# Nanobody interface mutations against a gamma-glutamylcyclotransferase family protein

The target was a gamma-glutamylcyclotransferase family protein from Planctomycetota.

Target sequence: MSQIVFVYGSLKRGWALHHLLQSSQFLGPARTQPLYRLFDLCRYPGLVEWPSGLSITGELYQVDADCLAILDDAEGVAEGYYARREIQLLPPAPAAHAWFWLGPVTGCPDCGDRWPRNTGGSF

Starting nanobody, numbered sequentially along the chain: QLQLVESGGGLVQAGGSMRLSCAASGFTFILRMGWHRQAPGKQRELVAKIFAGMPRYDDSVKGRFTISRDNTKNTVYLQMNSLKVEDTAVYYCAALASENGRLGWYWGQGTQVTVSS

Backbone model:
């Protein structure tokens, strides 16, 4: 069964893991409801639920079950690094899932509404 | 040229300590690094791995071994304390990396750790 995933980090177009989505259909850019925060984990972003959070910018893809398994492995779901959960997007938007960081964020820079962080025009 | 080079192995008395290092070179993007070991006649088994500062350990080494990573050097370390004879094995550095459109595991040549009673 296919699913729609929201990607916000290394899986995005132009980034290191995007090749894992090369056979998947790009459905367009999207933003989340303002219920999340994004942290810089050193070369890798972490998305966390946050009650007074931000609307995070990302991309939507339609993926099949084989691709989803590859993405879960790359995100270390079995190891408990990320968990794949439903994410709330700004309407109109399809139901989608995303990988949520399960580790600590203390001391990690805040990315604001997108990764990589916009720190004065570099990135 | 992609390389993982282990160092720090050798002979140690039971109850002793040893620190292994693994330096990665030539890699564009490393997702995870870790240590595996293989005792004679046994299958290679996970010892410890680390991703984004979060370590994970096999139950047999929890509380005795500590994995850490220096991201500025693409180097991973394994501090082994309270060593037991059953820790004797070849220890292999492993990295999950994205290189030239491929996600795959890369392995070092291994370093022997021998724990004597």
């Amino acid at each position: 069964m296919s699913q729609i995933v929201f990607v916000y980090g290394s899986l995005k177009r132009g980034w290191a893991l995007h090749h894992l989505l090369q056979s998947s259909q790009f459905l367009g850019p999207a933003r989340t409801q303002p219920l999340y925060r994004l942290f810089d984990l050193c070369r890798y972003p972490g998305l966390v639920e946050w009650p007074s959070g931000l609307s995070i910018t990302g991309e939507l893809y339609q993926v099949d079950a084989d691709c989803l398994a590859i993405l879960d492995d790359a995100e270390g779901v079995a190891e408990g690094y990320y968990a794949r959960r439903e994410i709330q997007l700004l309407p109109p938007a399809p139901a989608a899932h995303a990988w949520f960081w399960l580790g600590p964020v203390t001391g990690c820079p805040d990315c604001g509404d997108r990764w990589p962080r916009n720190t004065g025009g570099s990135f | 040229q992609l390389q993982l080079v282990e160092s720090g192995g050798g002979l140690v008395q039971a109850g002793g300590s040893m620190r292994l290092s693994c330096a990665a070179s030539g890699f564009t993007f490393i997702l995870r690094m870790g240590w595996h070991r293989q005792a004679p006649g046994k299958q290679r088994e996970l010892v410890a791995k680390i991703f984004a500062g979060m370590p994970r350990y096999d139950d047999s080494v929890k509380g005795r071994f500590t994995i850490s990573r220096d991201n500025t050097k693409n180097t991973v370390y394994l501090q082994m304390n309270s060593l037991k004879v059953e820790d004797t094995a070849v220890y292999y550095c492993a990295a999950l990396a994205s290189e030239n459109g491929r996600l795959g595991w890369y392995w070092g040549q291994g370093t022997q750790v021998t724990v004597s009673s």

All structures and binding effects described here were predicted by computation, and none was measured in an experiment.

## CDR3 near target His19 and CDR2 near target Tyr81

Trial 1, R102L in CDR3, underperformed the starting design in silico. Binder Arg102 had only grazed target His19, and with leucine the complex could not be modelled reliably. So marginal a contact did not explain the loss. The starting sequence remained the working design.

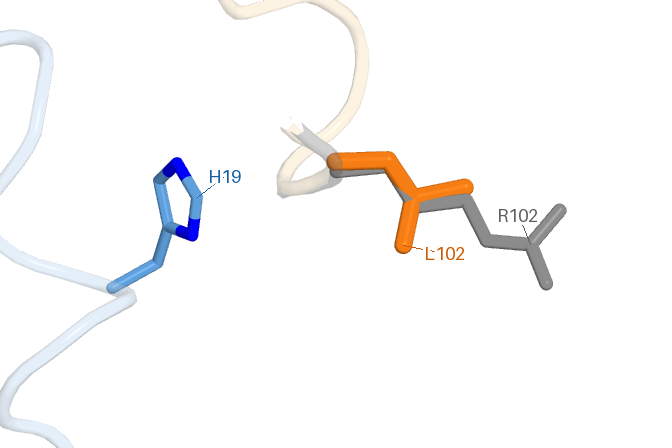
R102L beside target His19, with the old side chain in gray, the new one in orange and the target in blue. Here and below, any dashes link polar atoms that lie close in one sampled model; the description keeps to bonds found in a majority of the models.

In trial 2, the CDR2 mutation R56K was computed to be favorable and entered the working design. Binder Arg56 had packed against target Tyr81 and hydrogen-bonded to the backbone of target Glu79; lysine kept only the packing. Elsewhere, binder Arg32 gained a salt bridge to Glu79, which may have outweighed a new like-charge approach between binder Arg69 and target Arg43.

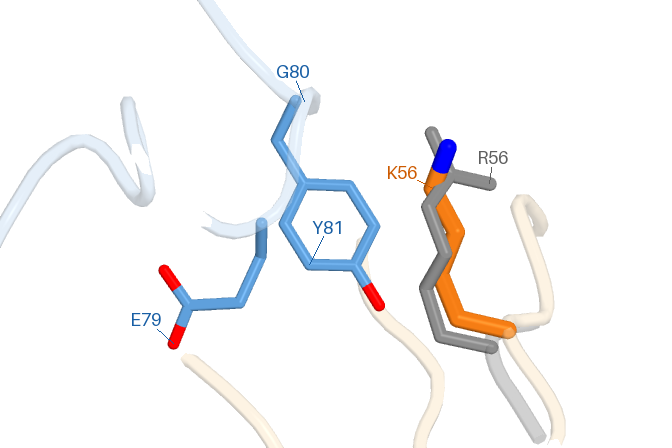
R56K with target Glu79, Gly80 and Tyr81.

M54L, in trial 3, made no appreciable computed difference and was not kept. Leucine preserved this CDR2 residue's backbone hydrogen bond to target Tyr81 and its packing against Tyr81 and Trp101, but lost target Gly103. Binder Arg69 also no longer lay close to target Arg43. Either hydrophobic side chain appeared able to cover the aromatic surface.

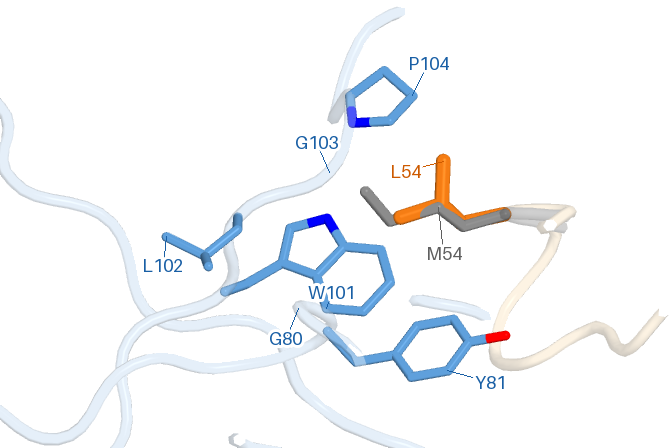
M54L with target Tyr81, Trp101, Gly103 and Pro104.

Trial 4 introduced G101Y in CDR3 and came out level with the working design in silico. Tyrosine retained the backbone hydrogen bond to target His19 and added packing against it, while binder Arg69 again moved away from target Arg43. These apparent gains brought no net benefit, and glycine stayed.

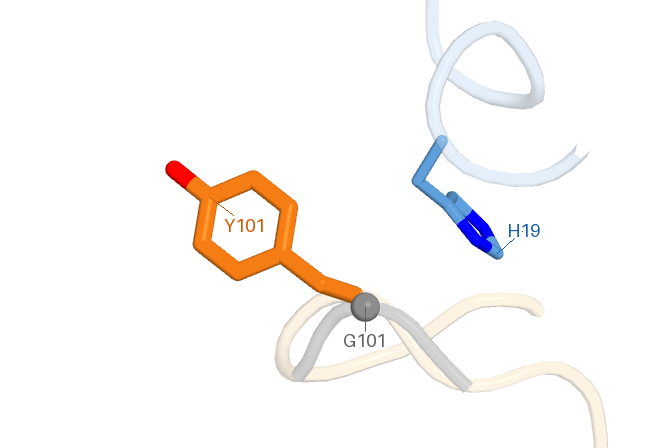
G101Y beside target His19.

S98D was computed to be neutral in trial 5 and was set aside. In CDR3, Ser98 had hydrogen-bonded to target His19 and the backbone of target Ala16. Aspartate kept the His19 bond and packed against target Leu17 and His19, but the Ala16 bond disappeared, as did contact between binder Leu31 and target Ala74. The gains and losses may have cancelled.

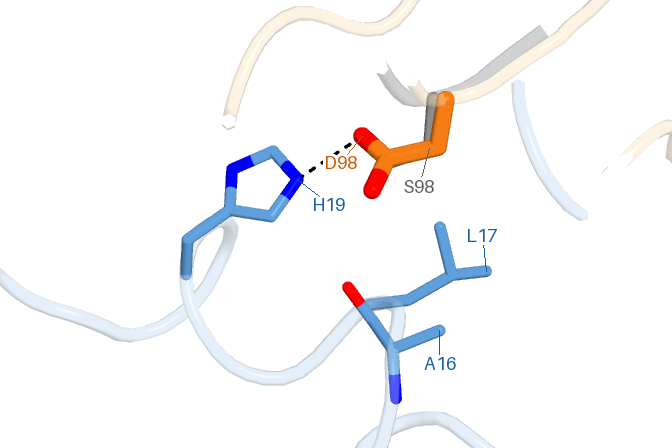
S98D with target Ala16, Leu17 and His19.

## CDR1 and CDR2 at the aromatic and acidic patches

With I50M, trial 6 underperformed by a wide margin in silico, so isoleucine was retained. Ile50 in CDR2 had made only a glancing contact with target Tyr81, yet the methionine variant had no dependable placement on the target. The branched side chain may have supported the binder's own structure, since direct contacts did not account for the effect.

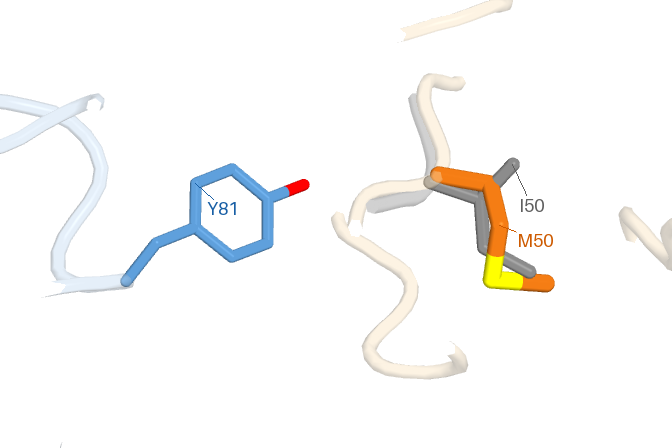
I50M beside target Tyr81.

Trial 7, F51L in CDR2, roughly matched the working design in silico and was not adopted. Phenylalanine had packed among target Tyr44, Tyr81, Tyr82 and Trp101, and leucine reached all but Tyr82. Binder Arg32 also lost its hydrogen bond to the target Ala74 backbone. In possible compensation, binder Ala52 gained packing and a backbone hydrogen bond with Tyr44, and binder Lys56 bonded to the target Glu79 backbone.

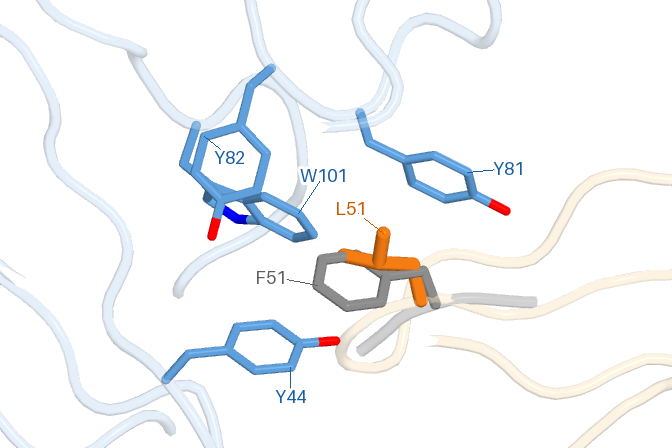
F51L among target Tyr44, Tyr81, Tyr82 and Trp101.

In trial 8, R32K was computed to be strongly unfavorable and was discarded. Arg32 in CDR1 had hydrogen-bonded to the backbones of target Asp73 and Ala74, formed a salt bridge with Glu79 and packed against Tyr81. The lysine variant gave no trustworthy structure of the complex. Positive charge alone therefore seemed insufficient, probably because arginine's flat guanidinium group can bridge more widely spaced acceptors.

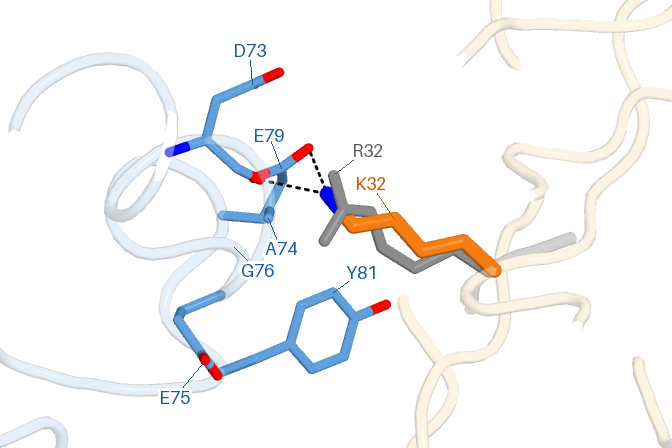
R32K with target Asp73, Ala74, Glu79 and Tyr81.

M54G underperformed severely in silico in trial 9, and methionine stayed. The mutation removed the CDR2 side chain that had lain across target Tyr81, Trp101 and Gly103, leaving the binding mode uncertain. Because leucine had been tolerated, lost hydrophobic bulk was a plausible cause, perhaps compounded by glycine's flexibility.

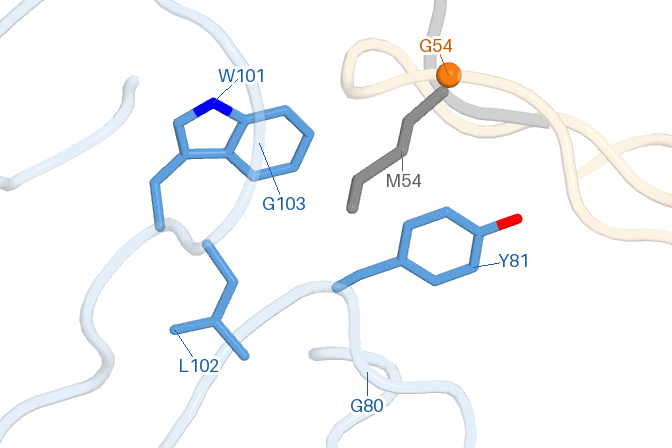
M54G laid onto the earlier design's pose, with target Tyr81, Trp101 and Gly103.

## The loops around target Ala16, His19 and Tyr44

Trial 10, F29Y+G101L, outperformed the working design in silico, and both mutations were carried forward. In CDR1, Phe29 had packed against target Ala16, Leu17 and Tyr44, whereas tyrosine kept only Ala16 in this model. In CDR3, Leu101 retained the backbone hydrogen bond to target His19 and added packing against it. Binder Leu31 lost contact with target Ala74. The contacts did not clearly explain the gain, and neither mutation could be credited alone.

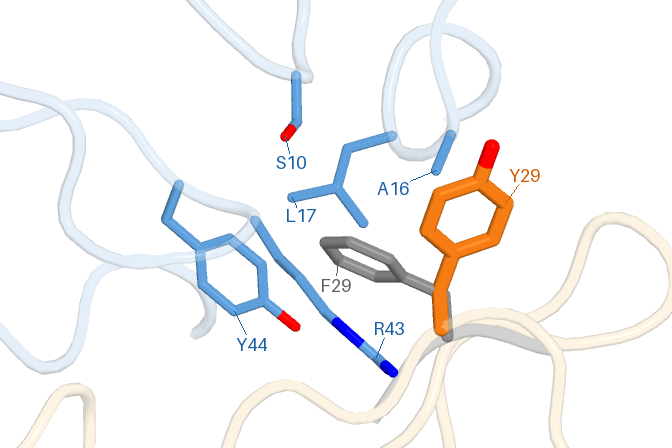
F29Y with target Ser10, Ala16, Leu17, Arg43 and Tyr44.

At the same positions, Y29N+L101N was computed to be unfavorable in trial 11 and was dropped. Binder Asn29 still touched target Ala16, and binder Asn101 kept both the backbone bond and the packing with target His19. Smaller polar side chains may have buried these surfaces less effectively, although the unchanged contact partners offered no direct explanation and the two effects were not separated.

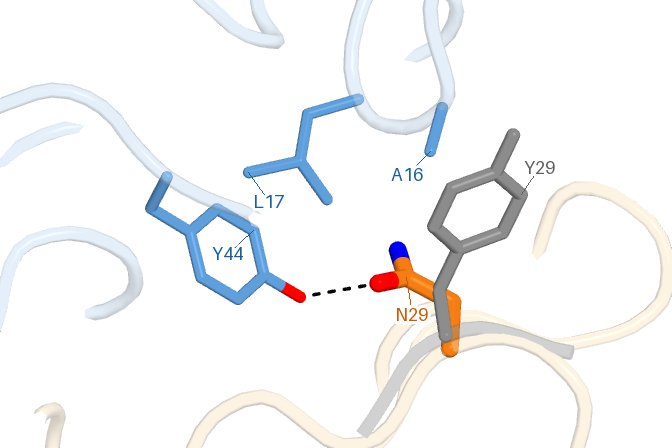
Y29N with target Ala16, Leu17 and Tyr44.

Trial 12 tested I30F+A52Y, which greatly underperformed in silico and was not kept. Ile30 in CDR1 had made a backbone hydrogen bond to target Tyr44, and Ala52 in CDR2 had fitted against target Leu41 and Trp101. The variant could not be positioned with confidence. Crowding by a new aromatic ring was plausible, but either mutation, or both, could have been responsible.

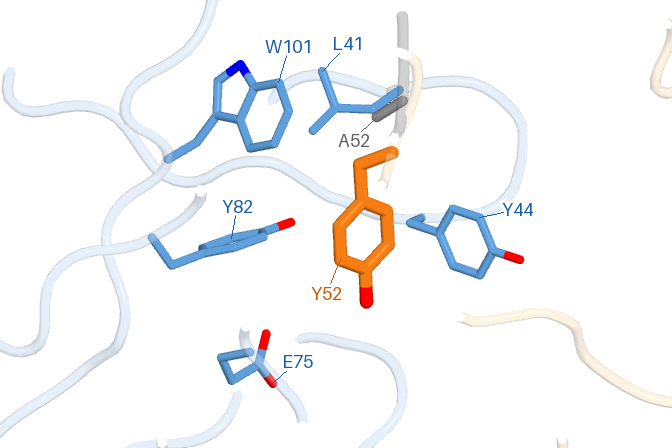
A52Y with target Leu41, Tyr44, Tyr82 and Trp101.

For F51I, in trial 13, the computed effect was highly unfavorable, and phenylalanine remained. This CDR2 residue had sat among target Tyr44, Tyr81, Tyr82 and Trp101, but no reliable arrangement emerged with isoleucine. Its isomer leucine had been tolerated in an earlier working design, suggesting that branching next to the backbone suited this site poorly.

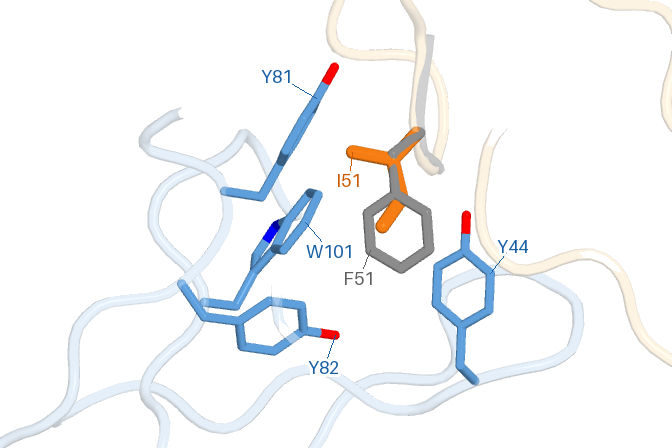
F51I among target Tyr44, Tyr81, Tyr82 and Trp101.

Y29G, the mutation in trial 14, underperformed heavily in silico and was rejected. Binder Tyr29 had rested against target Ala16, and without its side chain the model settled on no credible complex. Glycine probably removed useful packing and may also have loosened CDR1, whose next residues bonded to target Tyr44 through their backbone.

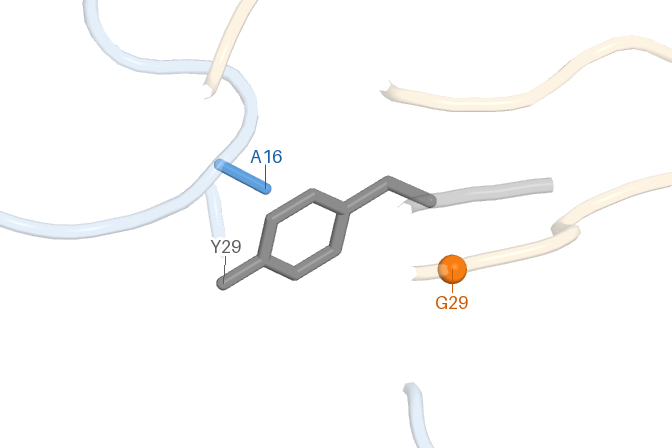
Y29G beside target Ala16.

In trial 15, L31R in CDR1 was computed to be unfavorable, leaving leucine in place. Arginine preserved the packing against target Leu17 and the backbone hydrogen bond to Tyr44, and added a salt bridge to target Glu75. However, binder Arg32 lost its bond to the target Ala74 backbone, and binder Phe51 lost contact with target Trp101. The new ion pair may not have repaid those losses and the cost of burying a charge.

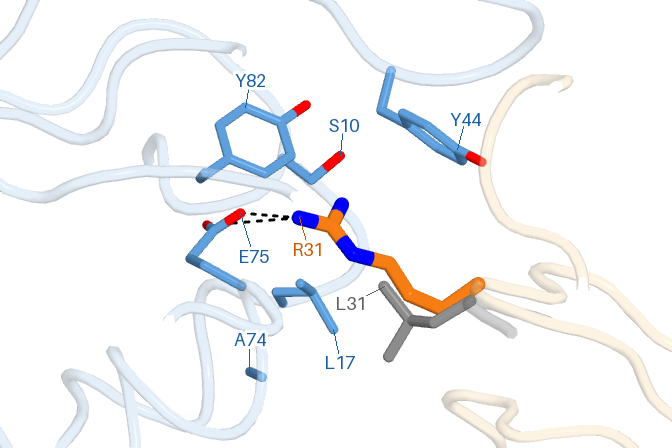
L31R with target Leu17, Tyr44, Ala74 and Glu75.

## CDR2 between target Pro104 and the aromatic cluster

G53N outperformed the working design in silico in trial 16 and was incorporated. Binder Gly53 had made no persistent target contact, whereas asparagine packed against target Pro104 and hydrogen-bonded to its backbone. This extension of the interface likely explained the gain, which came even though binder Phe51 lost contact with target Trp101.

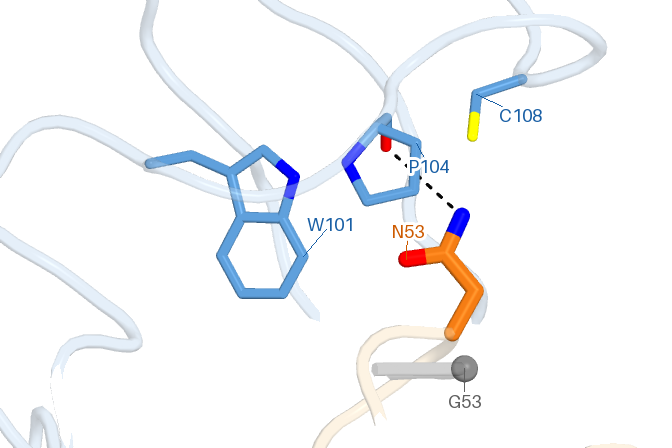
G53N with target Trp101, Pro104 and Cys108.

Trial 17 repeated M54L, now beside binder Asn53, and the computed result was essentially unchanged. Leucine kept contact with target Tyr81, Trp101 and Gly103 while exchanging Leu102 for Pro104. The two side chains again appeared to offer comparable hydrophobic coverage, and the working design kept methionine.

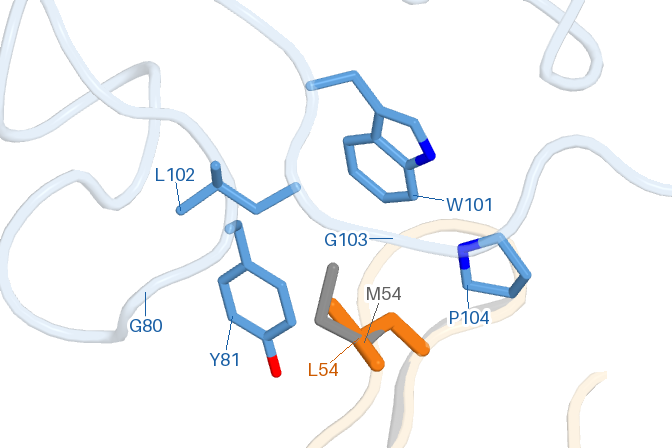
M54L with target Tyr81, Trp101, Leu102, Gly103 and Pro104.

In trial 18, F51M was computed to be favorable and was adopted. Methionine packed against target Tyr44, Tyr81 and Tyr82, just as phenylalanine had. Contacts that had varied between models, from binder Tyr29 to target Tyr44 and from binder Lys56 to the target Glu79 backbone, were lost. No new contact explained the improvement, though a flexible, unbranched chain may have fitted more easily among the rings.

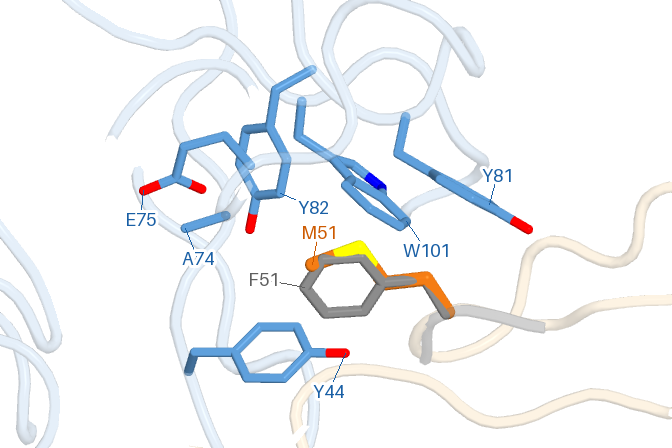
F51M among target Tyr44, Tyr81, Tyr82 and Trp101.

## The interface as a whole

The best design overall carried F29Y+F51M+G53N+R56K+G101L. It far outperformed the starting nanobody in silico, and its interface was predicted with confidence.

Final sequence: QLQLVESGGGLVQAGGSMRLSCAASGFTYILRMGWHRQAPGKQRELVAKIMANMPKYDDSVKGRFTISRDNTKNTVYLQMNSLKVEDTAVYYCAALASENLRLGWYWGQGTQVTVSS

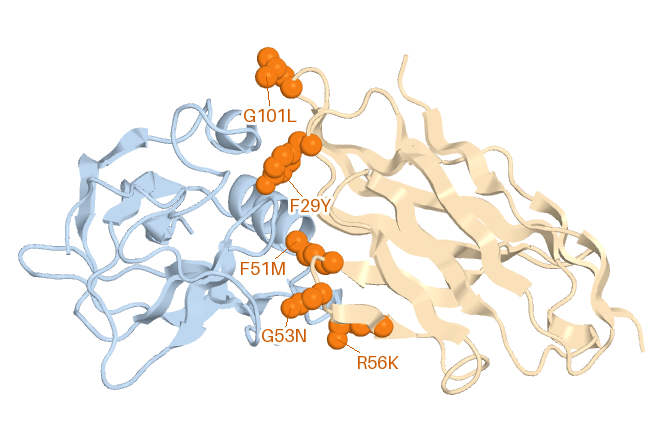
The final complex, with the target in pale blue, the binder in pale orange and the side chains that differ from the start as orange spheres.

At the target's aromatic cluster of Tyr44, Tyr81, Tyr82 and Trp101, the predictions favored hydrophobic CDR2 side chains of suitable shape. Methionine was preferred at binder position 51, with phenylalanine and leucine also tolerated, and methionine or leucine served at 54. Small Ala52 lay between them, while Asn53 reached the backbone of target Pro104. At the acidic patch, the models favored arginine at binder position 32, bonding to the target Asp73 and Ala74 backbones and sharing Glu79 with binder Lys49. Lysine was preferred to arginine at 56.

Around target Ala16, Leu17 and His19, the predictions favored leucine at binder position 31 and the pairing of Tyr29 with Leu101. In the final model, Tyr29 also hydrogen-bonded to target Ser10 and the Arg43 backbone. Binder Ser98 bonded to His19, a role aspartate could also fill, and binder Leu103 covered target Leu20 and Ala74.

The predictions weighed most heavily against glycine at binder positions 29 or 54, lysine at 32, methionine at 50, isoleucine at 51 and the paired aromatic substitutions at 30 and 52. Arginine at 31, leucine at 102 and paired asparagines at 29 and 101 were also disfavored. Overall, they favored well-fitted hydrophobic packing flanked by hydrogen bonds to the target backbone, and preserving charge or hydrophobicity alone did not make a substitution safe.